# Editing a minibinder against a bacterial cyclophilin-like protein

The target is a bacterial cyclophilin-like domain-containing protein.

Target sequence: MFKPALLALASLAAVPFWSISADTGGIKVKITTGNQVMTATFYNNATTRELISRFPLTLPMEDLYNREMCYRFPEALPANELQTSGYEVGDIVYWAPRHSFVIMYEQNGERISNLQKIGRIHSGVGVFRHTGNADVTFEVAN

Starting binder sequence: VLIQEKNGVRIYRVRRPVADVDDDAPVIDSASDLDDDAPPGPYVVPVGDEEVNVYVVVRDDDDQ

Folding the sequences together gives this model.
């Protein structure tokens, strides 16, 4: 009988530290596609705060380049830590030039410019090698 | 190697040493710079210091 609603009510005057406080670490995110469920951690930055403020989101993601699931937002997200870097399988990134929110499911070795790191899926990202285009739901995990 | 075929557009990617690629080949930030109406290429994305990925785009009816 442990109710999340009681915790939410108790913290109305003080928002839970893991969702809005500066910096104590990442936010846990549940990612669902079809009947597959994954967990991820989103880092704490301007881009992730904007994304999380919109959760729950269901996005029609396109399977591109044998490496990524991609959704392009109609407007740019705030991003103030853009870098040129490689990536790892499981990374979630924002590629600023085309407002792209991206799950990396395959390593092709590339170094990508204008990349904001968002988070990382802990396990199960390999499902995207087989889904093709798919709707992907993002929500804060309990 | 063919890596994507959608809507009459095929995209090929080949890994090459940097020394094998023309210095004039356009460098792009990401494969995501390629869209449906991009010229055929080649396009280059860096892979470390010694290699690149080379992309070529081919369309079904653009025997040009």
């Amino acid at each position: 009988m442990f109710k999340p609603a009681l915790l939410a009510l108790a913290s109305l005057a003080a928002v839970p530290f893991w969702s809005i406080s500066a910096d104590t670490g990442g936010i846990k995110v549940k990612i669902t596609t079809g009947n597959q469920v994954m967990t991820a951690t989103f880092y704490n930055n301007a881009t992730t705060r904007e994304l999380i403020s919109r959760f729950p989101l269901t996005l029609p993601m396109e399977d591109l380049y044998n490496r990524e699931m991609c959704y392009r937002f109609p407007e740019a997200l705030p991003a103030n830590e853009l870098q040129t870097s490689g990536y790892e399988v499981g990374d979630i990134v924002y590629w600023a030039p085309r407002h792209s929110f991206v799950i990396m499911y395959e390593q092709n070795g590339e170094r990508i410019s204008n990349l904001q790191k968002i988070g990382r899926i802990h396990s199960g990202v390999g499902v995207f090698r087989h889904t093709g285009n798919a709707d992907v739901t993002f929500e804060v995990a309990n | 190697v063919l890596i994507q075929e959608k809507n009459g557009v095929r995209i090929y990617r080949v890994r090459r040493p940097v020394a094998d690629v023309d210095d004039d080949a356009p460098v792009i930030d990401s494969a995501s710079d390629l869209d449906d109406d991009a010229p055929p290429g080649p396009y280059v994305v860096p892979v470390g210091d010694e290699e690149v990925n080379v992309y070529v785009v081919v369309r079904d009816d653009d025997d040009q």

All structures and outcomes here are computed, not measured, so every verdict on binding rests on a predicted interface.

Trial 1. Consider p.Arg13Met in the binder's second strand. Does it raise, lower or preserve binding to the target? Prediction: it roughly preserves it. Arg13 only grazes the target's Tyr65, Asn108 and Glu110, and methionine makes no lasting contact, so the charge seems dispensable. Despite new hydrogen bonds elsewhere, the starting design remains the running best.

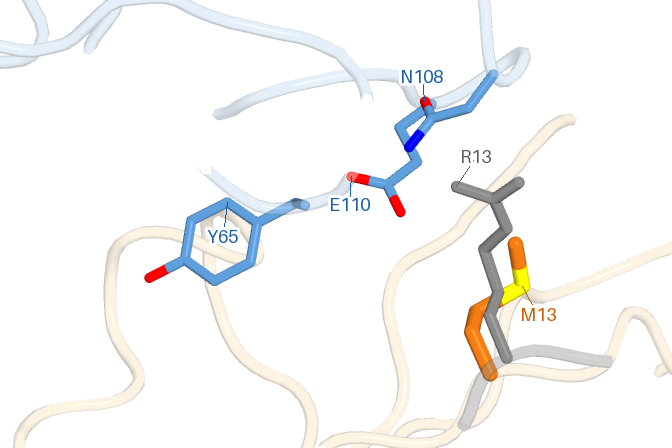
The p.Arg13Met edit near target Tyr65, Asn108 and Glu110, with the old side chain gray, the new one orange and target residues blue. Throughout, dashed lines are the polar contacts of just the one model drawn; a bond that most other predictions lack is treated as absent in the text.

Trial 2. Is the p.Leu2His variant a weaker or stronger partner for the target? Prediction: much weaker, it appears. Leu2, in the first strand, just brushes the target's Asn66, and with histidine the binder has no reliable placement. So faint a contact does not explain the drop.

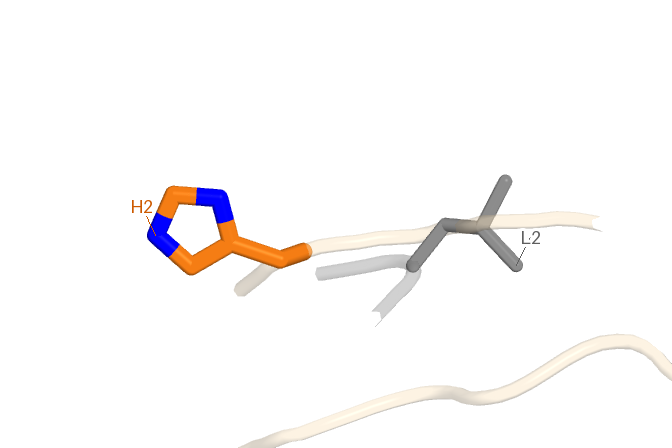
The p.Leu2His variant laid onto the earlier pose, with no target residue close enough to draw.

Trial 3. Would the binder bind better or worse after p.Ala31Pro? Prediction: worse, apparently. Ala31 sits in a binder loop, resting against the target's Tyr65, and the proline variant's pose is uncertain. Proline restricts the backbone and removes its amide hydrogen, which may not suit this loop.

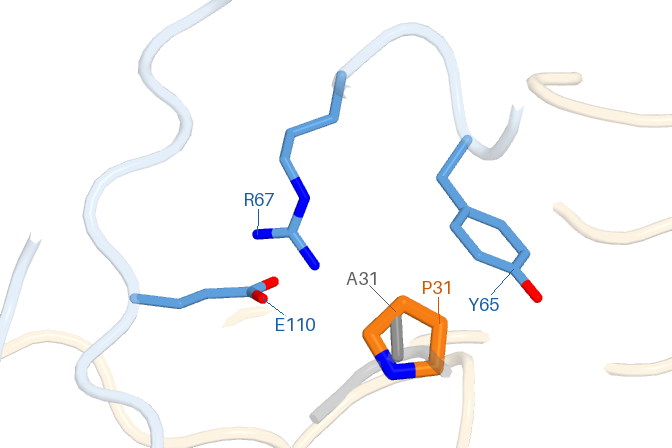
The p.Ala31Pro edit with target Tyr65, Arg67 and Glu110.

Trial 4. Should we expect the p.Asp29Leu variant to keep, gain or lose binding? Prediction: likely to lose a great deal. In the same loop, Asp29 lies against the target's Trp95 and Ser113 and hydrogen-bonds to its Asn114. Leucine is similar in shape but cannot make that bond, which may be why no convincing complex emerges.

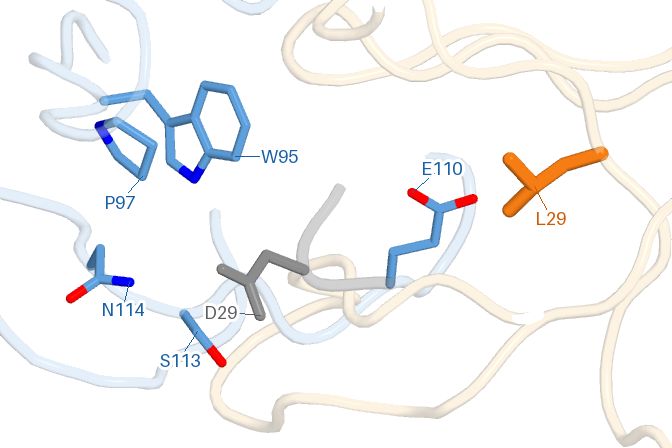
The p.Asp29Leu variant laid onto the earlier pose, with target Trp95, Ser113 and Asn114 among the residues drawn.

Trial 5. Tighter or looser binding after p.Gln4Tyr together with p.Asp29Leu? Prediction: far looser. Gln4, in the first strand, leans on the target's Tyr65 and hydrogen-bonds to its backbone, while the variant has no dependable pose. Leu29 already has this effect alone, so we learn only that Tyr4 does not rescue it.

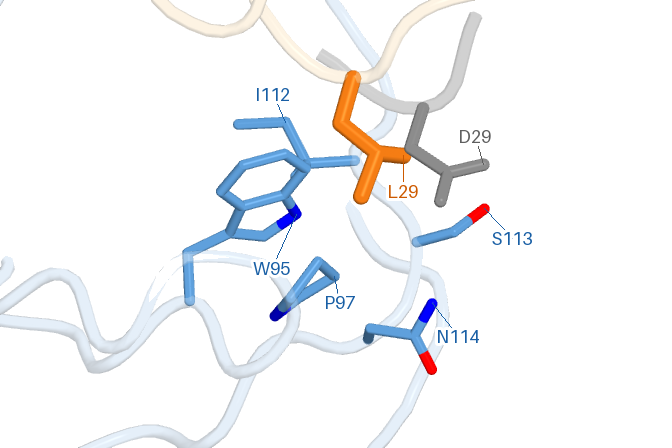
The p.Asp29Leu edit of this pair, laid onto the earlier pose near target Trp95, Ser113 and Asn114.

Trial 6. Consider p.Asn53Thr in the fourth strand. Does it raise, lower or preserve binding? Prediction: it lowers it sharply. Asn53 hydrogen-bonds to the target's Glu110 and to the backbone of its Asn108, and the variant's placement is unresolved. Threonine's shorter, branched side chain probably cannot bridge those partners as an amide does.

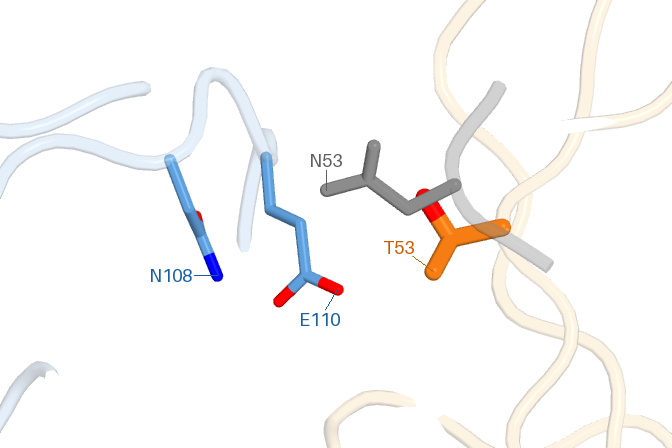
The p.Asn53Thr edit with target Asn108 and Glu110.

Trial 7. Is the p.Val47Leu variant a weaker or stronger partner? Prediction: stronger, it appears. Both side chains reach from a loop to the target's Gly109 and Glu110, and leucine's extra length may fit that surface better. Elsewhere, binder Ser30 and the Ala31 backbone gain hydrogen bonds to Glu110, although Ile11 and Asp29 give up packing contacts. This variant becomes the running best.

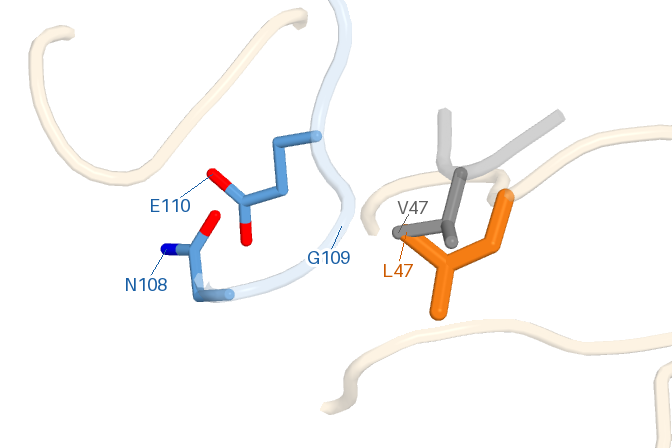
The p.Val47Leu edit with target Asn108, Gly109 and Glu110.

Trial 8. Would the binder bind better or worse after p.Ala31Met and p.Asp35Glu? Prediction: much worse. Binder Ala31 now touches both Tyr65 and Glu110 of the target, while Asp35, farther along the loop, only skims the target's Arg98. The variant finds no clear pose. Methionine may be too long for its space, but the edits cannot be separated.

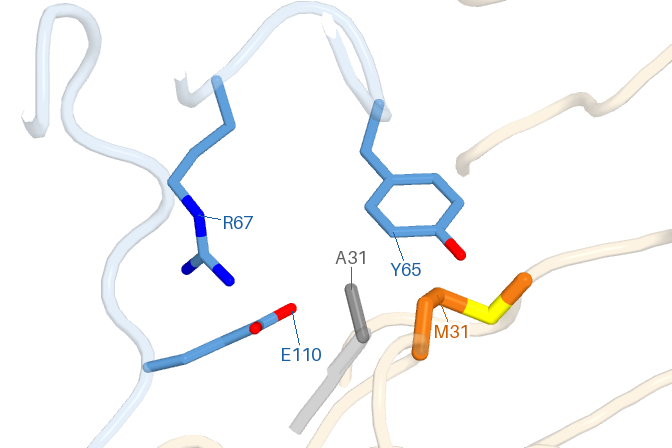
The p.Ala31Met edit with target Tyr65, Arg67 and Glu110.

Trial 9. Is the variant with p.Ser32Pro and p.Leu47Val expected to keep, gain or lose binding? Prediction: likely to lose heavily. Loop residue Ser32 hydrogen-bonds to the target's Arg67 and sits against its Trp95, and the variant cannot be placed with confidence. Proline removes the hydroxyl and stiffens the loop, a plausible cause, though the return to Val47 also undoes the previous gain.

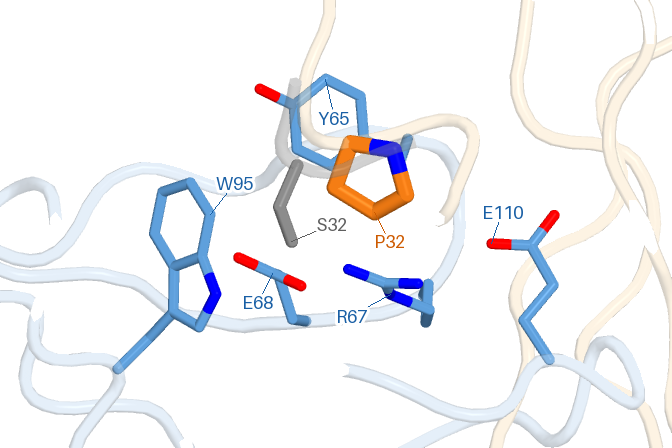
The p.Ser32Pro edit laid onto the earlier pose, near target Arg67, Glu68 and Trp95.

Trial 10. Tighter or looser binding after p.Ser30Ala and p.Asp35Gly? Prediction: far looser. Ser30 hydrogen-bonds to the target's Arg67 and Glu110, whereas Asp35 hardly meets the target, and the variant's pose is unreliable. Alanine lacks serine's hydroxyl and glycine makes the loop more flexible, so either could contribute.

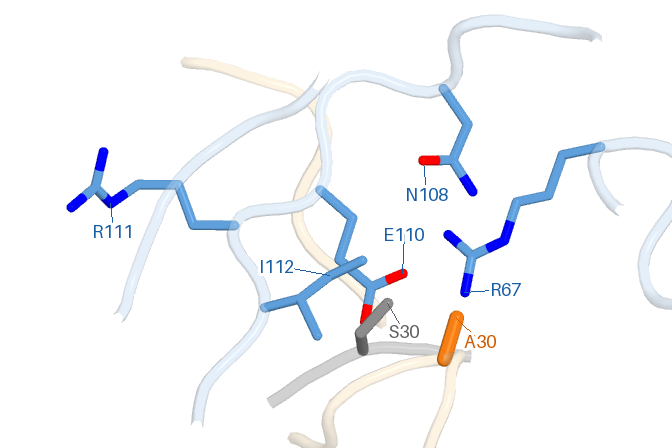
The p.Ser30Ala edit with nearby target residues, including Arg67, Glu110 and Ile112.

Trial 11. Consider p.Ser32Val. Does it raise, lower or preserve binding? Prediction: it lowers it greatly. Valine cannot replace serine's hydrogen bond to the target's Arg67, and it brings a branch next to the target's Trp95. No trustworthy pose results, which suggests that this position wants something small and polar.

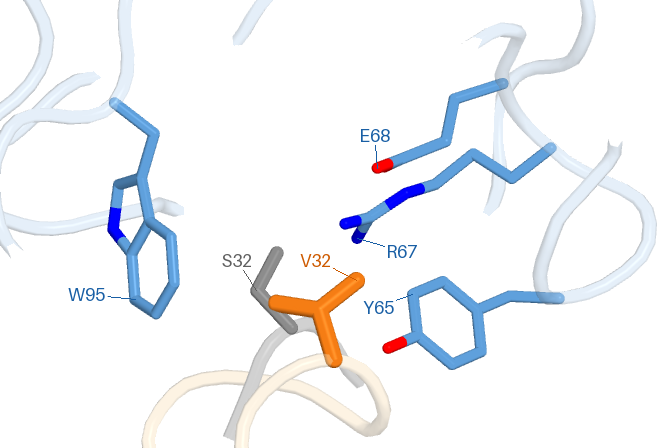
The p.Ser32Val variant laid onto the earlier pose, near target Arg67, Glu68 and Trp95.

Trial 12. Is the p.Asp29Ala variant a weaker or stronger partner? Prediction: much weaker, it appears. In the running best, Asp29 hydrogen-bonds to the target's Ser113. Alanine instead rests on the target's Trp95, and binder Ser30 and Arg15 lose their bonds to target Glu110 and Asn108, respectively. With leucine also faring badly, aspartate's polar group seems to be what counts.

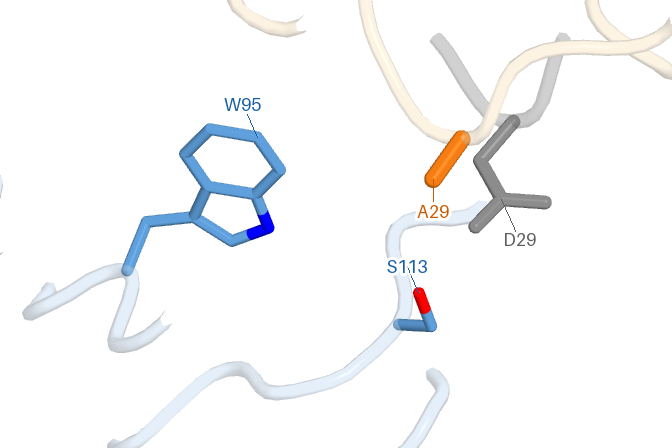
The p.Asp29Ala edit with target Trp95 and Ser113.

Trial 13. Would the binder bind better or worse after p.Ser30Leu? Prediction: worse, apparently. Leucine trades serine's hydrogen bonds to the target's Arg67 and Glu110 for nonpolar contact with its Trp95 and Ile112. The binder's Ala31 and Ser32 also lose their bonds to Glu110 and Arg67. The new packing seems a poor return for that polar network.

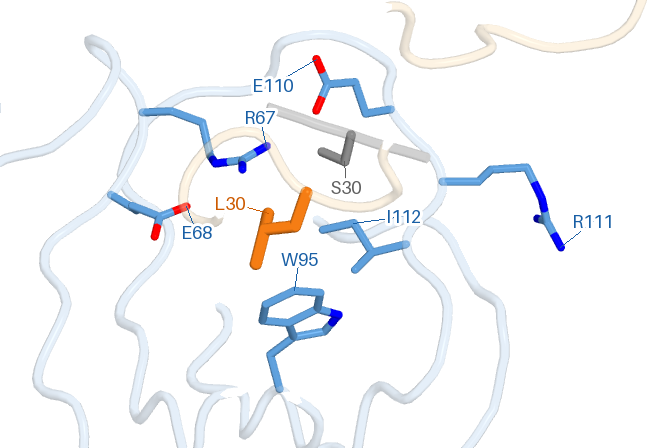
The p.Ser30Leu edit with target Arg67, Trp95, Glu110 and Ile112 among the residues drawn.

Trial 14. Should the variant with p.Ala31Val and p.Asp35Leu keep, gain or lose binding? Prediction: likely to gain. Val31 retains alanine's contact with the target's Tyr65 and its backbone bond to the target's Glu110, and Leu35 still only skims the target's Arg98. Binder Ile3 gains a backbone hydrogen bond with target Asn66. Valine may cover the tyrosine ring more fully, but neither edit is tested alone. Both join the running best.

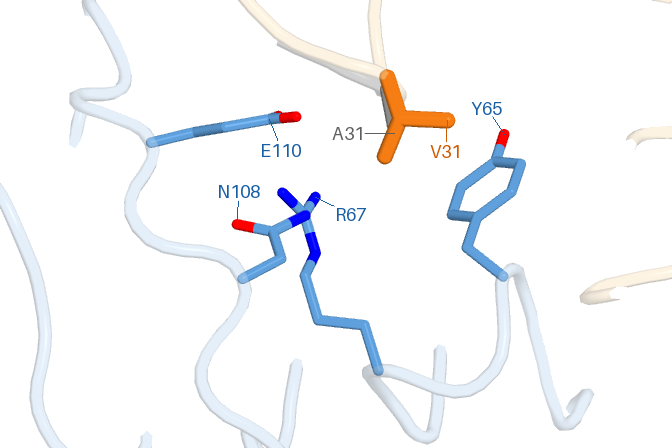
The p.Ala31Val edit with target Tyr65, Arg67, Asn108 and Glu110.

Trial 15. Tighter or looser binding after p.Lys6Asp and p.Ser32Thr? Prediction: looser. Lys6, in the first strand, forms a salt bridge with the target's Glu62, while the negatively charged Asp6 holds no contact. Thr32 keeps serine's contacts with the target's Arg67 and Trp95. The charge reversal is thus the likelier cause, though threonine is not cleared.

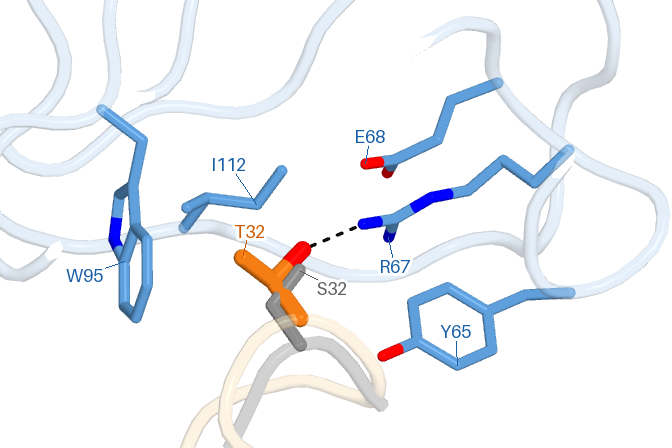
The p.Ser32Thr edit with target Arg67, Trp95 and their neighbors.

Trial 16. Consider p.Asp33Asn. Does it raise, lower or preserve binding? Prediction: it lowers it sharply. Loop residue Asp33 only grazes the target's Trp95. Asparagine gains a hydrogen bond to the target's Arg98, but binder Ser30 loses its bonds to target Arg67 and Glu110. Removing the negative charge may let the loop settle in a less favorable position.

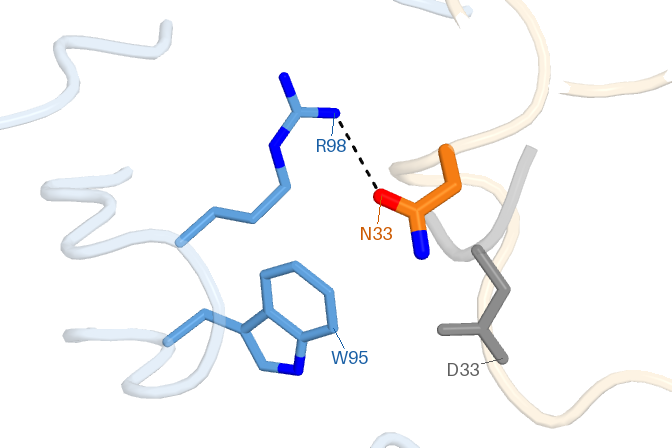
The p.Asp33Asn edit with target Trp95 and Arg98.

Trial 17. Is the variant with p.Asp33Glu and p.Pro42Arg a weaker or stronger partner? Prediction: stronger, it appears. Glu33 keeps the charge and, being longer, lies properly against the target's Trp95. Binder Ile11 regains contact with target Tyr65, and the Leu34 backbone hydrogen-bonds to that tyrosine. Position 42, in the third strand, holds no target contact before or after, though arginine could help indirectly. Both edits enter the running best.

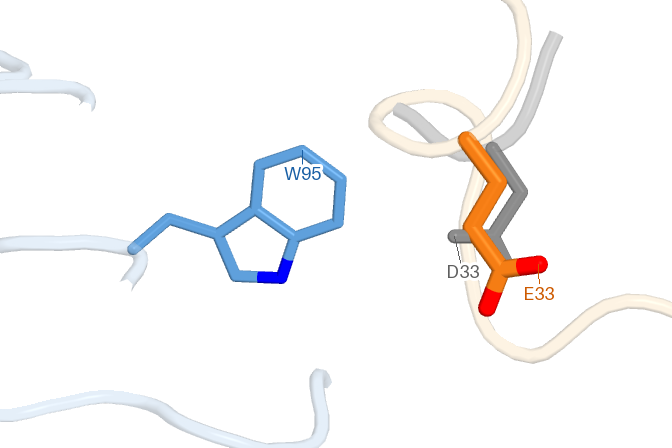
The p.Asp33Glu edit with target Trp95.

Trial 18. Would the binder bind better or worse after p.Val31Gly and p.Leu34Phe? Prediction: much worse. Gly31 gives up valine's contacts with the target's Tyr65 and Glu110, and Phe34 loses the backbone bond to Tyr65. Other loop residues find new partners, while binder Ser32 lets go of target Arg67. The loop seems to rearrange, perhaps through glycine's flexibility, phenylalanine's bulk or both.

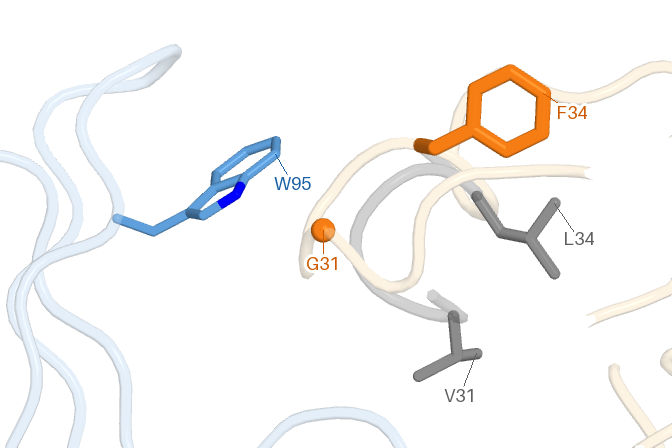
The p.Val31Gly and p.Leu34Phe edits near target Trp95, with the old binder laid onto the new pose.

Trial 19. Is the p.Leu2Phe variant expected to keep, gain or lose binding? Prediction: likely to lose. Phenylalanine drops leucine's faint contact with the target's Asn66. Binder Ile3 also loses its backbone bond to Asn66, and Gln4 and Ile11 stop packing against target Tyr65. Given the histidine result, a ring here may disturb how the first strand sits.

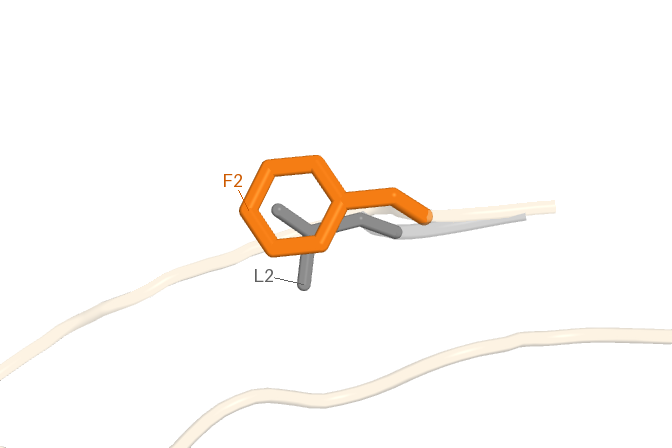
The p.Leu2Phe edit, with no target residue close enough to draw.

The best design overall comes from trial 17 and carries p.Ala31Val, p.Asp33Glu, p.Asp35Leu, p.Pro42Arg and p.Val47Leu. It is predicted to bind far better than the starting design, with a confidently modelled interface.

Final binder sequence: VLIQEKNGVRIYRVRRPVADVDDDAPVIDSVSELLDDAPPGRYVVPLGDEEVNVYVVVRDDDDQ

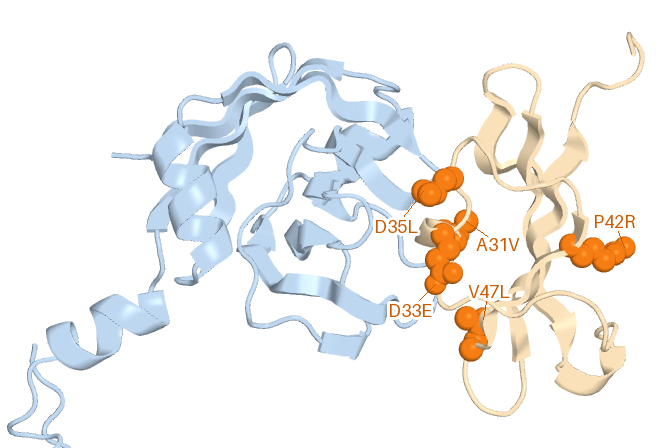
The final complex, with the target pale blue, the binder pale orange and side chains that differ from the start as orange spheres.

So what does this target want? The predictions favor nonpolar cover for its Tyr65, supplied by binder Ile3, Ile11 and a compact Val31, with Gln4 bonding to the tyrosine's backbone. Nearby, positive Lys6 complements target Glu62. Along the target's Asn108 to Glu110 loop, they favor leucine at binder position 47 and the amide of Asn53, supported by Arg15, Val45 and Tyr55.

The binder's central loop appears especially selective. The predictions favor aspartate at 29 facing target Ser113, and serines at 30 and 32 for target Arg67, with Ser30 also reaching Glu110. They favor an acidic residue at 33, where the best design's glutamate lies on target Trp95, and accommodate leucine at 35 against target Arg98.

They disfavor nonpolar replacements at binder positions 29, 30 and 32, proline at 31, asparagine at 33, threonine at 53 and aromatic rings at 2. Methionine or glycine at 31, proline at 32 and aspartate at 6 also look risky, although each is seen only alongside another edit.